# Nanobody variants against a molybdopterin synthase subunit

The target was the molybdopterin synthase sulfur carrier subunit from Bacteroidota.

Target sequence: MGINVLLFGQVADITGKDILKIPVVKNTNELNQLLEKTYPALKSIKYSIAVNKKVIQENTALHNEDTVAILPPFSGG

Starting nanobody, numbered sequentially along the chain: EVQLLESGGGEVQPGGSLRLSCAASGFTDRSSEMSWYRQAPGKQREWVSTITSRGQTYYAESVKGRFTISRDNAKNTLYLQMSSLRAEDTAVYYCARNYYESDKDIDGLRHVWGQGTLVTVKP

Folding the sequences together gives this model.
């Protein structure tokens, strides 16, 4: 029971994991709050959330079967 | 049995500097995220800084530009160089390390804490 969250790059470095199982939360704002409480260093970077392969631009509802990825900031090439 | 022991606290004038140390022992893995937190009297413990296993550093906005986290992996020691100290920096400073009891479960994440070292910035 819960959501598998994929973690990439700098986000994976901060958490020490590339996949993390979390309890189901109502929406992406609550997900952000849980992650930043657990891993305060995430507060210092601008990471993105993708839900079901779409990077979200605003607070988005989450459900038990959703696929979530936490993406590090892109600084360009 | 992971143990963390902070030292280097004391009294300092505003604008002064201190270097905190955190000796780590009992670790069996080669790398871990390590952090400094602080707790002022009557307030909740707050995050100060983190250094990751790859050596990336992160800071709370209130200390950015004034504090520098570092570590010496050969000595298993974490440091916090504090400069331009202010009265609001007065707190007990704690070193902490993350430890996962289970492979991927956030509920299995535990923190190992030191006993703390007091920093007092006198008026």
């Amino acid at each position: 029971m819960g959501i598998n969250v994929l973690l990439f790059g700098q986000v994976a470095d901060i958490t020490g994991k590339d996949i993390l199982k979390i309890p189901v939360v109502k929406n992406t704002n609550e997900l952000n709050q849980l992650l930043e409480k657990t891993y305060p260093a995430l507060k210092s970077i601008k990471y993105s959330i993708a839900v079901n392969k779409k990077v979200i631009q605003e607070n988005t509802a989450l459900h038990n079967e959703d696929t979530v990825a936490i993406l590090p900031p892109f600084s360009g090439g | 049995e992971v143990q963390l022991l902070e030292s280097g606290g004391g009294e300092v004038q505003p604008g002064g500097s201190l270097r905190l140390s955190c000796a780590a022992s009992g670790f069996t893995d080669r790398s871990s995220e390590m952090s400094w937190y602080r707790q002022a009297p009557g307030k909740q413990r707050e995050w100060v800084s983190t250094i990751t296993s790859r050596g990336q550093t992160y800071y709370a906005e209130s200390v950015k530009g004034r504090f520098t986290i570092s570590r010496d992996n050969a000595k298993n020691t974490l440091y916090l160089q504090m400069s331009s100290l202010r009265a609001e920096d007065t707190a007990v400073y704690y070193c902490a390390r993350n430890y996962y009891e289970s492979d991927k479960d956030i509920d299995g994440l535990r923190h190992v804490w030191g006993q703390g070292t007091l920093v007092t910035v006198k008026p």

Every structure described here, and every gain, loss or lack of change in stability, was computed rather than measured.

## Design 1: T50N and Y58H

The CDR2 edits T50N and Y58H were predicted to destabilize the starting complex greatly. Binder T50 had rested against target A41, while Y58 had hydrogen-bonded to target Q10 and covered I14, A41, S44 and I45. More polar replacements may have suited this largely nonpolar patch poorly, but the variant could not be placed reliably.

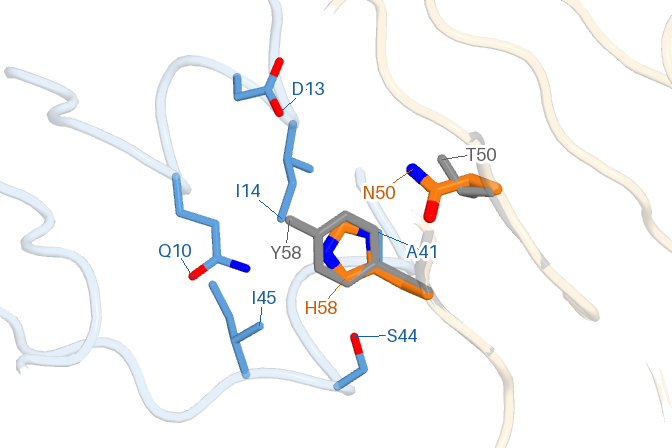
Y58H and T50N overlaid on the earlier pose, with old side chains gray, new ones orange and target residues, including Q10, I14 and A41, blue. The close-ups each come from a single predicted structure, whose polar contacts are dashed; the description keeps to bonds found in a majority of the models.

## Design 2: D105M and L109E

Making D105M and L109E in CDR3 of the starting design was predicted to destabilize the complex. M105 gained contacts with target K21, I22 and P23, but E109 lost the leucine's contact with target Y39, and binder Y100 lost its hydrogen bonds to target T15 and Y39. The losses around Y39 apparently outweighed the added packing.

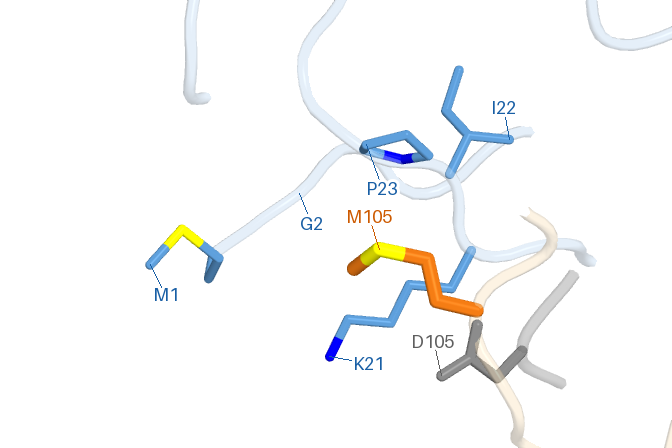
D105M beside target K21, I22 and P23.

## Design 3: Y58G and L109M

A large destabilization relative to the start was predicted for Y58G with L109M. Glycine removed the ring that had covered target I14 and A41, and methionine replaced the leucine against target Y39. Losing the ring seemed the likelier cause, although there was no dependable model of the new interface.

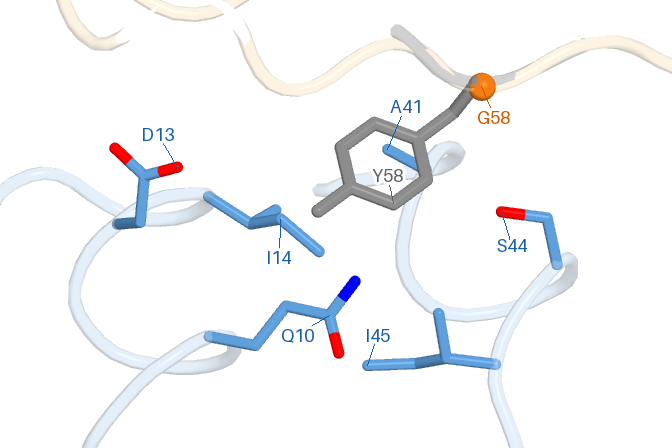
Y58G superimposed on the earlier pose, near target I14, A41 and I45.

## Design 4: S32H and K104G

Together, S32H and K104G were predicted to stabilize the complex. H32 in CDR1 only grazed target K17, and G104 kept the backbone hydrogen bond to target K21. Binder N98 gained a hydrogen bond to the target T38 backbone and D107 met target P23, while some other contacts lapsed.

Removing a lysine near target K17 and K21 may have eased charge repulsion, but neither edit was tested alone. Both were carried forward in the best design so far.

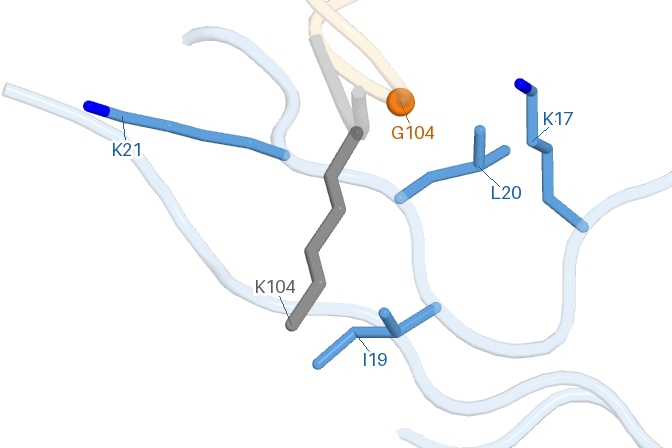
K104G with target K17, I19, L20 and K21.

## Design 5: Y100H and D105F

Compared with the best design so far, Y100H and D105F were predicted to destabilize the complex strongly. H100 still touched target K17 but lost the tyrosine's packing and hydrogen bond with target Y39, perhaps because histidine is shorter. The salt bridge from binder D103 to K17 also disappeared. F105 added contact with target I22, which did not make up the difference.

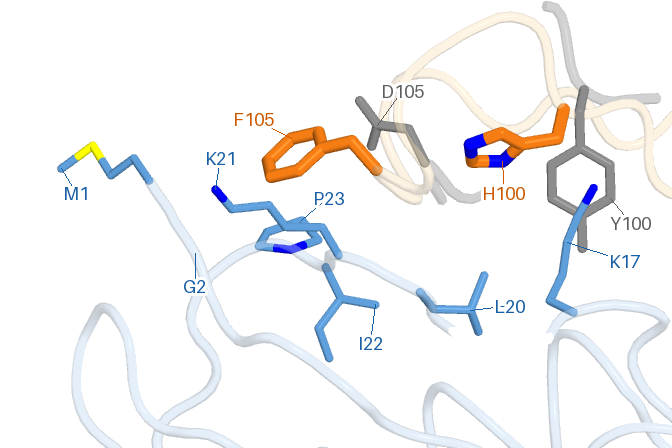
Y100H and D105F near target K17, L20, K21 and I22.

## Design 6: S35V and G104V

The pair S35V and G104V was predicted to destabilize the complex severely. Binder position 35 lost a faint contact with target P40. V104 only brushed target I19, L20 and K21, and no longer made the backbone hydrogen bond to K21. A β-branched side chain may have hindered the loop's close approach to this target strand.

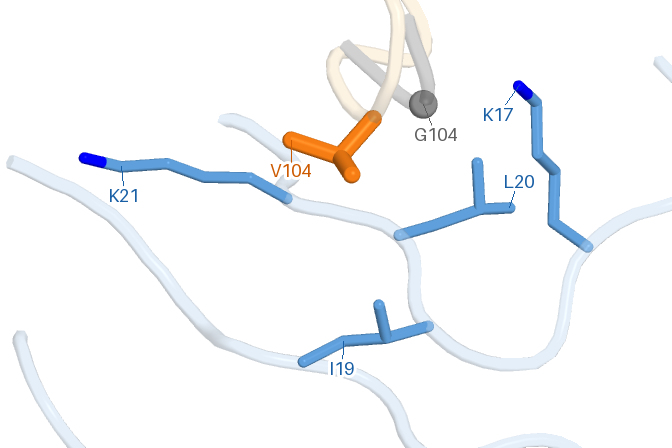
G104V alongside target I19, L20 and K21.

## Design 7: E33D and Y100T

With E33D and Y100T, the prediction was a much less stable complex. Binder E33 and Y100 had both leaned on target Y39, and Y100 had also hydrogen-bonded to it. Shortening both side chains plausibly left Y39 out of reach, though the new binding arrangement was too uncertain to confirm this.

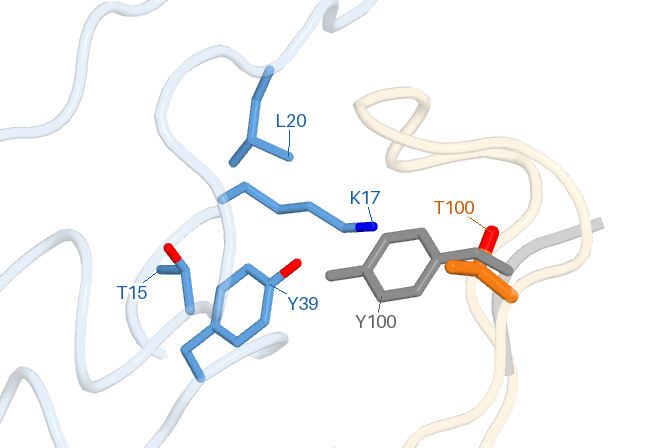
Y100T among target T15, K17, L20 and Y39.

## Design 8: Y58Q and D107W

Y58Q and D107W were predicted to destabilize the complex greatly. Glutamine retained hydrogen-bonding groups but lacked the aromatic face that had covered target I14 and A41, while tryptophan added bulk where binder D107 had met target P23. Either could have been responsible, and the model gave no trustworthy placement.

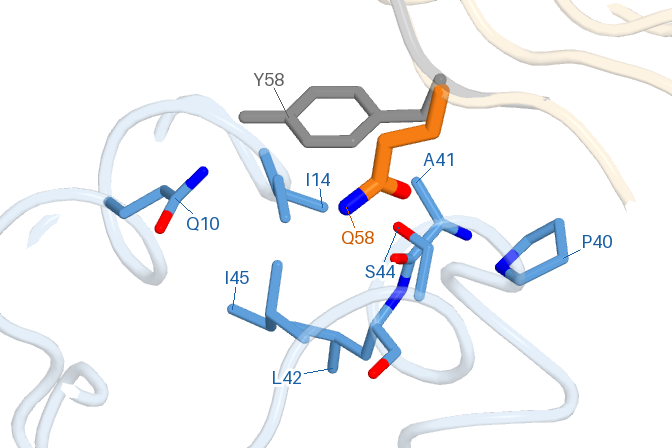
Y58Q laid over the earlier pose, with target Q10, I14 and A41.

## Design 9: T50S and Y59F

The conservative edits T50S and Y59F were predicted to destabilize the complex. Serine, lacking threonine's methyl group, lost contact with target A41, while F59 gained a hydrogen bond from its backbone to target S44. Binder N98 and D107 let go of target T38 and P23. These losses may have counted for more than the packing gained by binder Y100 and I106.

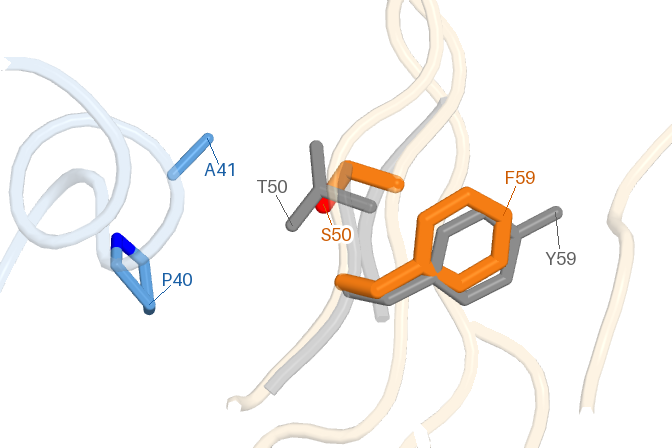
T50S and Y59F with target P40 and A41.

## Design 10: S35T and Y58D

A large loss of stability was predicted for S35T with Y58D. Binder S35 had scarcely reached target P40, whereas Y58 had covered target I14 and A41. Aspartate would have brought a negative charge to that nonpolar surface and near target D13. This was a plausible penalty, but the variant's position on the target remained unresolved.

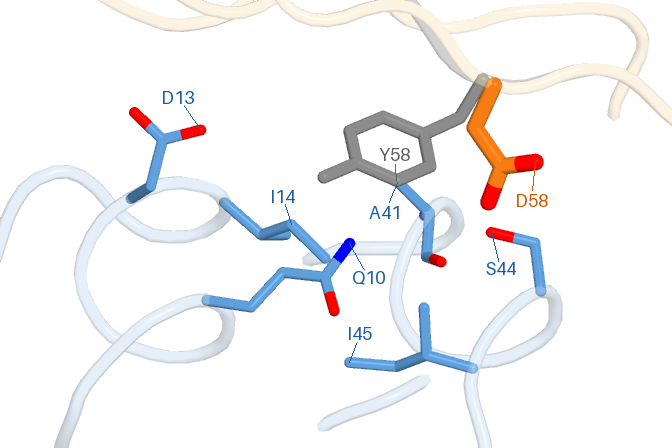
Y58D mapped onto the earlier pose, near target D13, I14 and A41.

## Design 11: E33S and Y59F

Combining E33S with Y59F was predicted to destabilize the complex. S33 exchanged contact with target Y39 for a hydrogen bond to the target I14 backbone. As in design 9, the F59 backbone bonded to target S44 while binder N98 and D107 lost their contacts. The repetition suggested that Y59F shifted the interface unfavorably, although it was never tested alone.

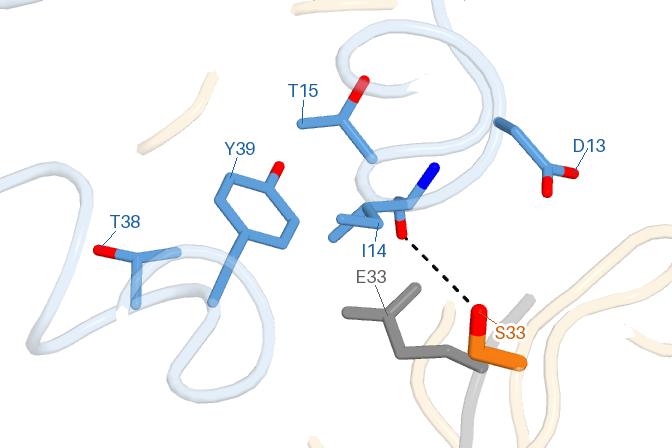
E33S near target I14, T15 and Y39.

## Design 12: E33N and Q56G

E33N and Q56G were predicted to stabilize the complex. N33 left target Y39 and hydrogen-bonded to the target I14 backbone, while G56 gave up most of the glutamine's contact with target D13. Binder Y100 regained its bond to the target T15 backbone, and I106 reached target L34. Binder Y58 touched target I45 again and switched its hydrogen bond from Q10 to D13, while binder T50 and N98 lost contacts.

Serine had also bonded to I14, so that bond alone did not explain the result. The interface as a whole may have fitted better. Both edits joined the best design so far.

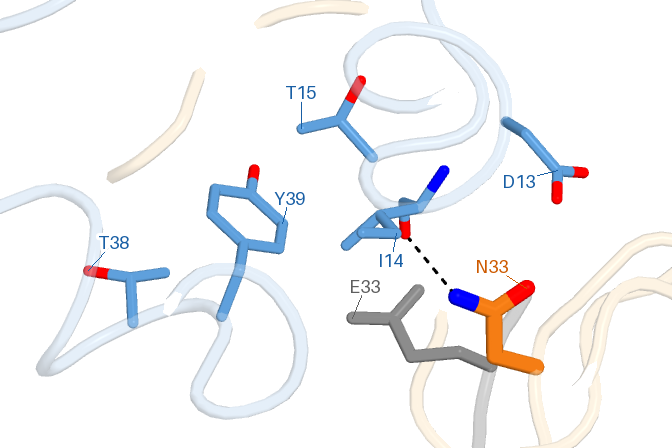
E33N near target D13, I14, T15 and Y39.

## Design 13: Y58V and G104Y

On this new background, Y58V and G104Y were predicted to destabilize the complex. V58 kept contact with target A41 but lost I14, I45 and the hydrogen bond to D13. Y104 preserved the backbone bond to target K21 and lay against I19, so that bond did not require glycine. The reduced coverage at position 58 was the likelier cost, perhaps softened by new contacts from binder N33, T52 and Y59.

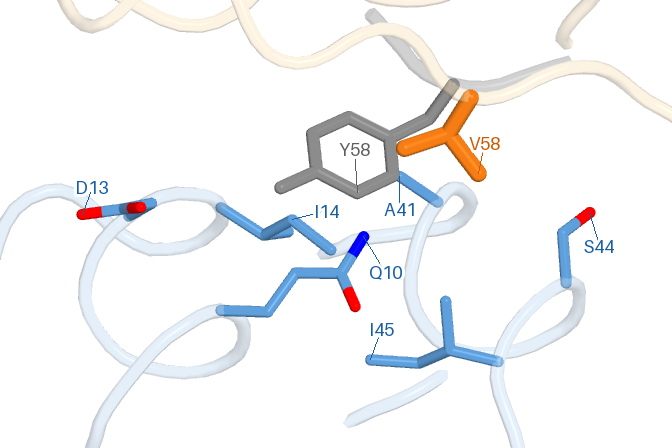
Y58V facing target D13, I14, A41 and I45.

## Design 14: Y100F and D103G

Strong destabilization was predicted when Y100F was paired with D103G. Without the hydroxyl, F100 made no hydrogen bonds to target T15 or Y39 and touched only K17. G103 could not form the salt bridge to K17, and binder G104 lost its backbone bond to target K21. The hydroxyl and the salt bridge may both have positioned CDR3, but their contributions could not be separated.

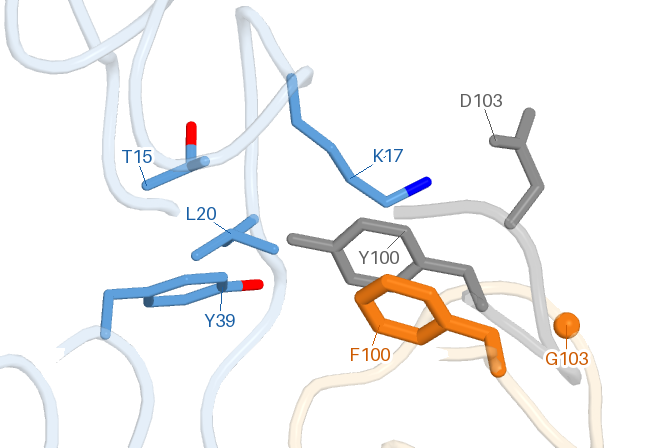
Y100F and D103G with target T15, K17, L20 and Y39.

## Design 15: Y100I and I106W

Y100I and I106W were predicted to destabilize the complex severely. I100 kept none of the tyrosine's contacts. W106 still lay among target L20, I22, L34 and T38 and reached P23, but lost Y39 and the backbone bond to K21. Binder D103 and G104 also lost their polar links, suggesting that hydrophobic bulk could not substitute for a well-seated loop.

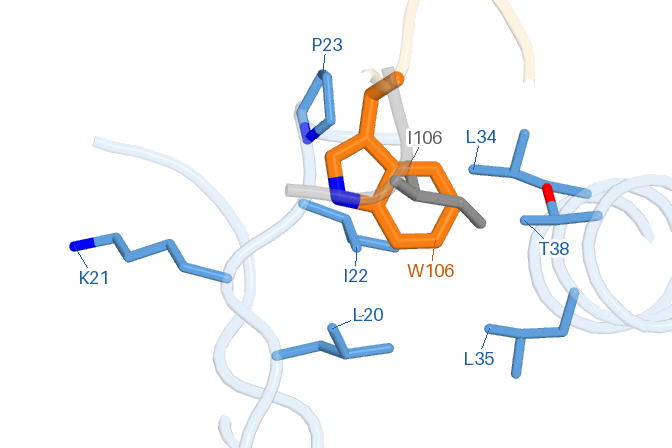
I106W among target L20, I22, L34 and T38, with the old binder overlaid on the new pose.

## Design 16: R54N and D107W

For R54N with D107W, the complex was predicted to be far less stable. Binder R54 and D107 had made only glancing contact with target D13 and P23, and no reliable new arrangement emerged, so the contacts did not explain the size of the effect. D107W had also appeared in design 8, which cast suspicion on it without isolating it.

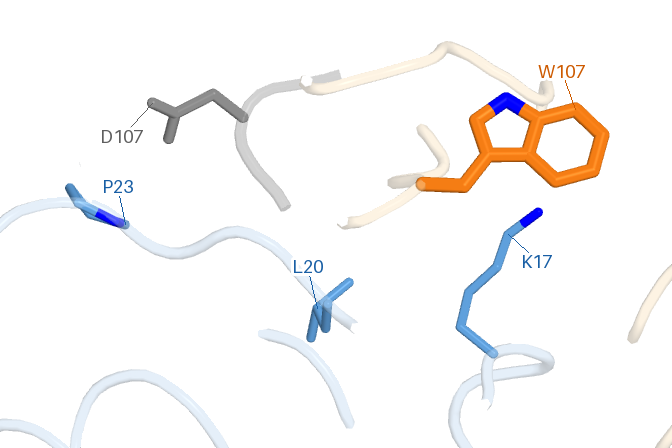
D107W superimposed on the earlier pose, with target K17, L20 and P23.

## Design 17: N33M and L109Y

N33M and L109Y were predicted to leave stability essentially unchanged. M33 traded the hydrogen bond to the target I14 backbone for packing against I14 and T15. Y109 kept contact with target Y39 and added T38. Both positions may have tolerated other side chains, or the two effects may have cancelled. Neither edit was carried forward.

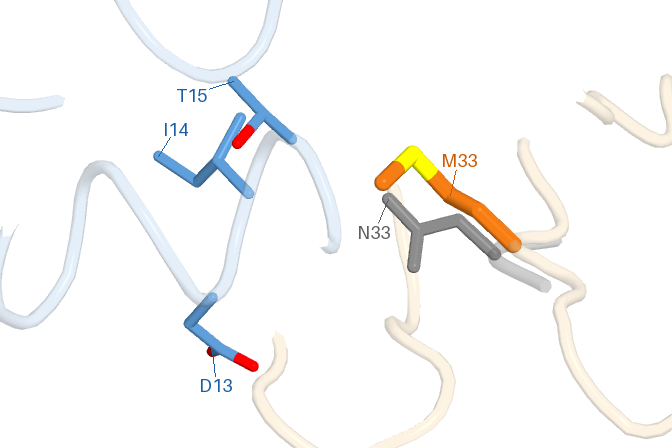
N33M beside target D13, I14 and T15.

## Design 18: Y100Q and G104E

Y100Q with G104E was predicted to destabilize the complex greatly. Q100 hydrogen-bonded to target Y39 but lost the ring's packing and the bond to T15. E104 lost the backbone bond to target K21, and binder I106 and L109 came away from Y39. A hydrogen bond to Y39 was apparently not enough to hold this loop in place.

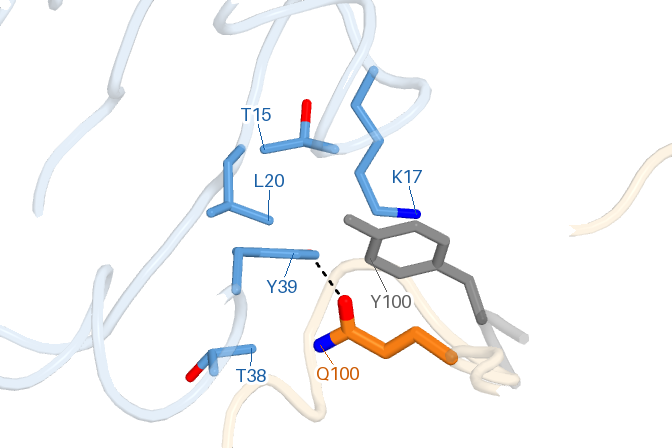
Y100Q with target T15, K17, L20 and Y39.

## The best design and what this target wants

Design 12, carrying S32H, E33N, Q56G and K104G, was the best overall. It was predicted to form a far more stable complex than the start, with a confidently modelled interface.

Final sequence: EVQLLESGGGEVQPGGSLRLSCAASGFTDRSHNMSWYRQAPGKQREWVSTITSRGGTYYAESVKGRFTISRDNAKNTLYLQMSSLRAEDTAVYYCARNYYESDGDIDGLRHVWGQGTLVTVKP

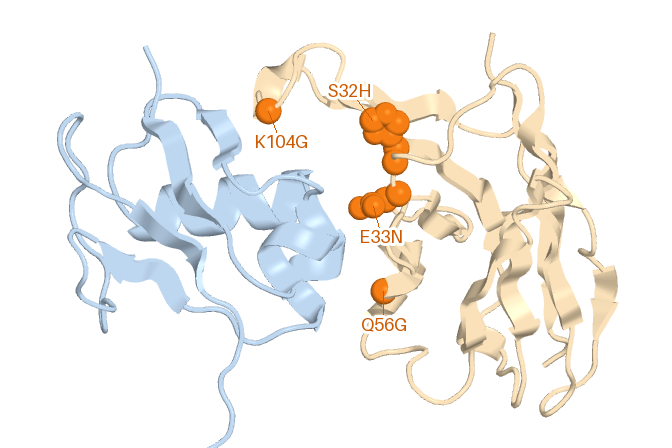
The whole final complex, with the target pale blue, the binder pale orange and the side chains that differ from the start as orange spheres.

The predictions favored tyrosine at binder positions 58 and 100, where it combined broad packing with hydrogen bonding. Y58 covered target I14, A41 and I45 and bonded to D13. Y100 lay against target K17, L20 and Y39 and bonded to Y39 and the T15 backbone. Every design that replaced either was predicted to be less stable, although each also carried another edit.

In the rest of CDR3, the favored arrangement had acidic D103 opposite target K17, the backbones of G104 and I106 paired with target K21, and hydrophobic I106 and L109 against target Y39, with I106 also reaching L20, I22, L34 and T38. Elsewhere, the best-ranked designs had an uncharged asparagine or methionine at binder position 33, beside target I14. Binder T52 bonded to target D13, and the framework aromatics Y37 and W47 met target P40, though these positions were never varied.

The predictions argued against shrinking either key tyrosine, introducing acids at binder positions 58 or 109, and placing tryptophan at 106 or 107. Extra contacts at the edge of the interface did not pay when the tyrosine contacts or the backbone pairing with target K21 were lost.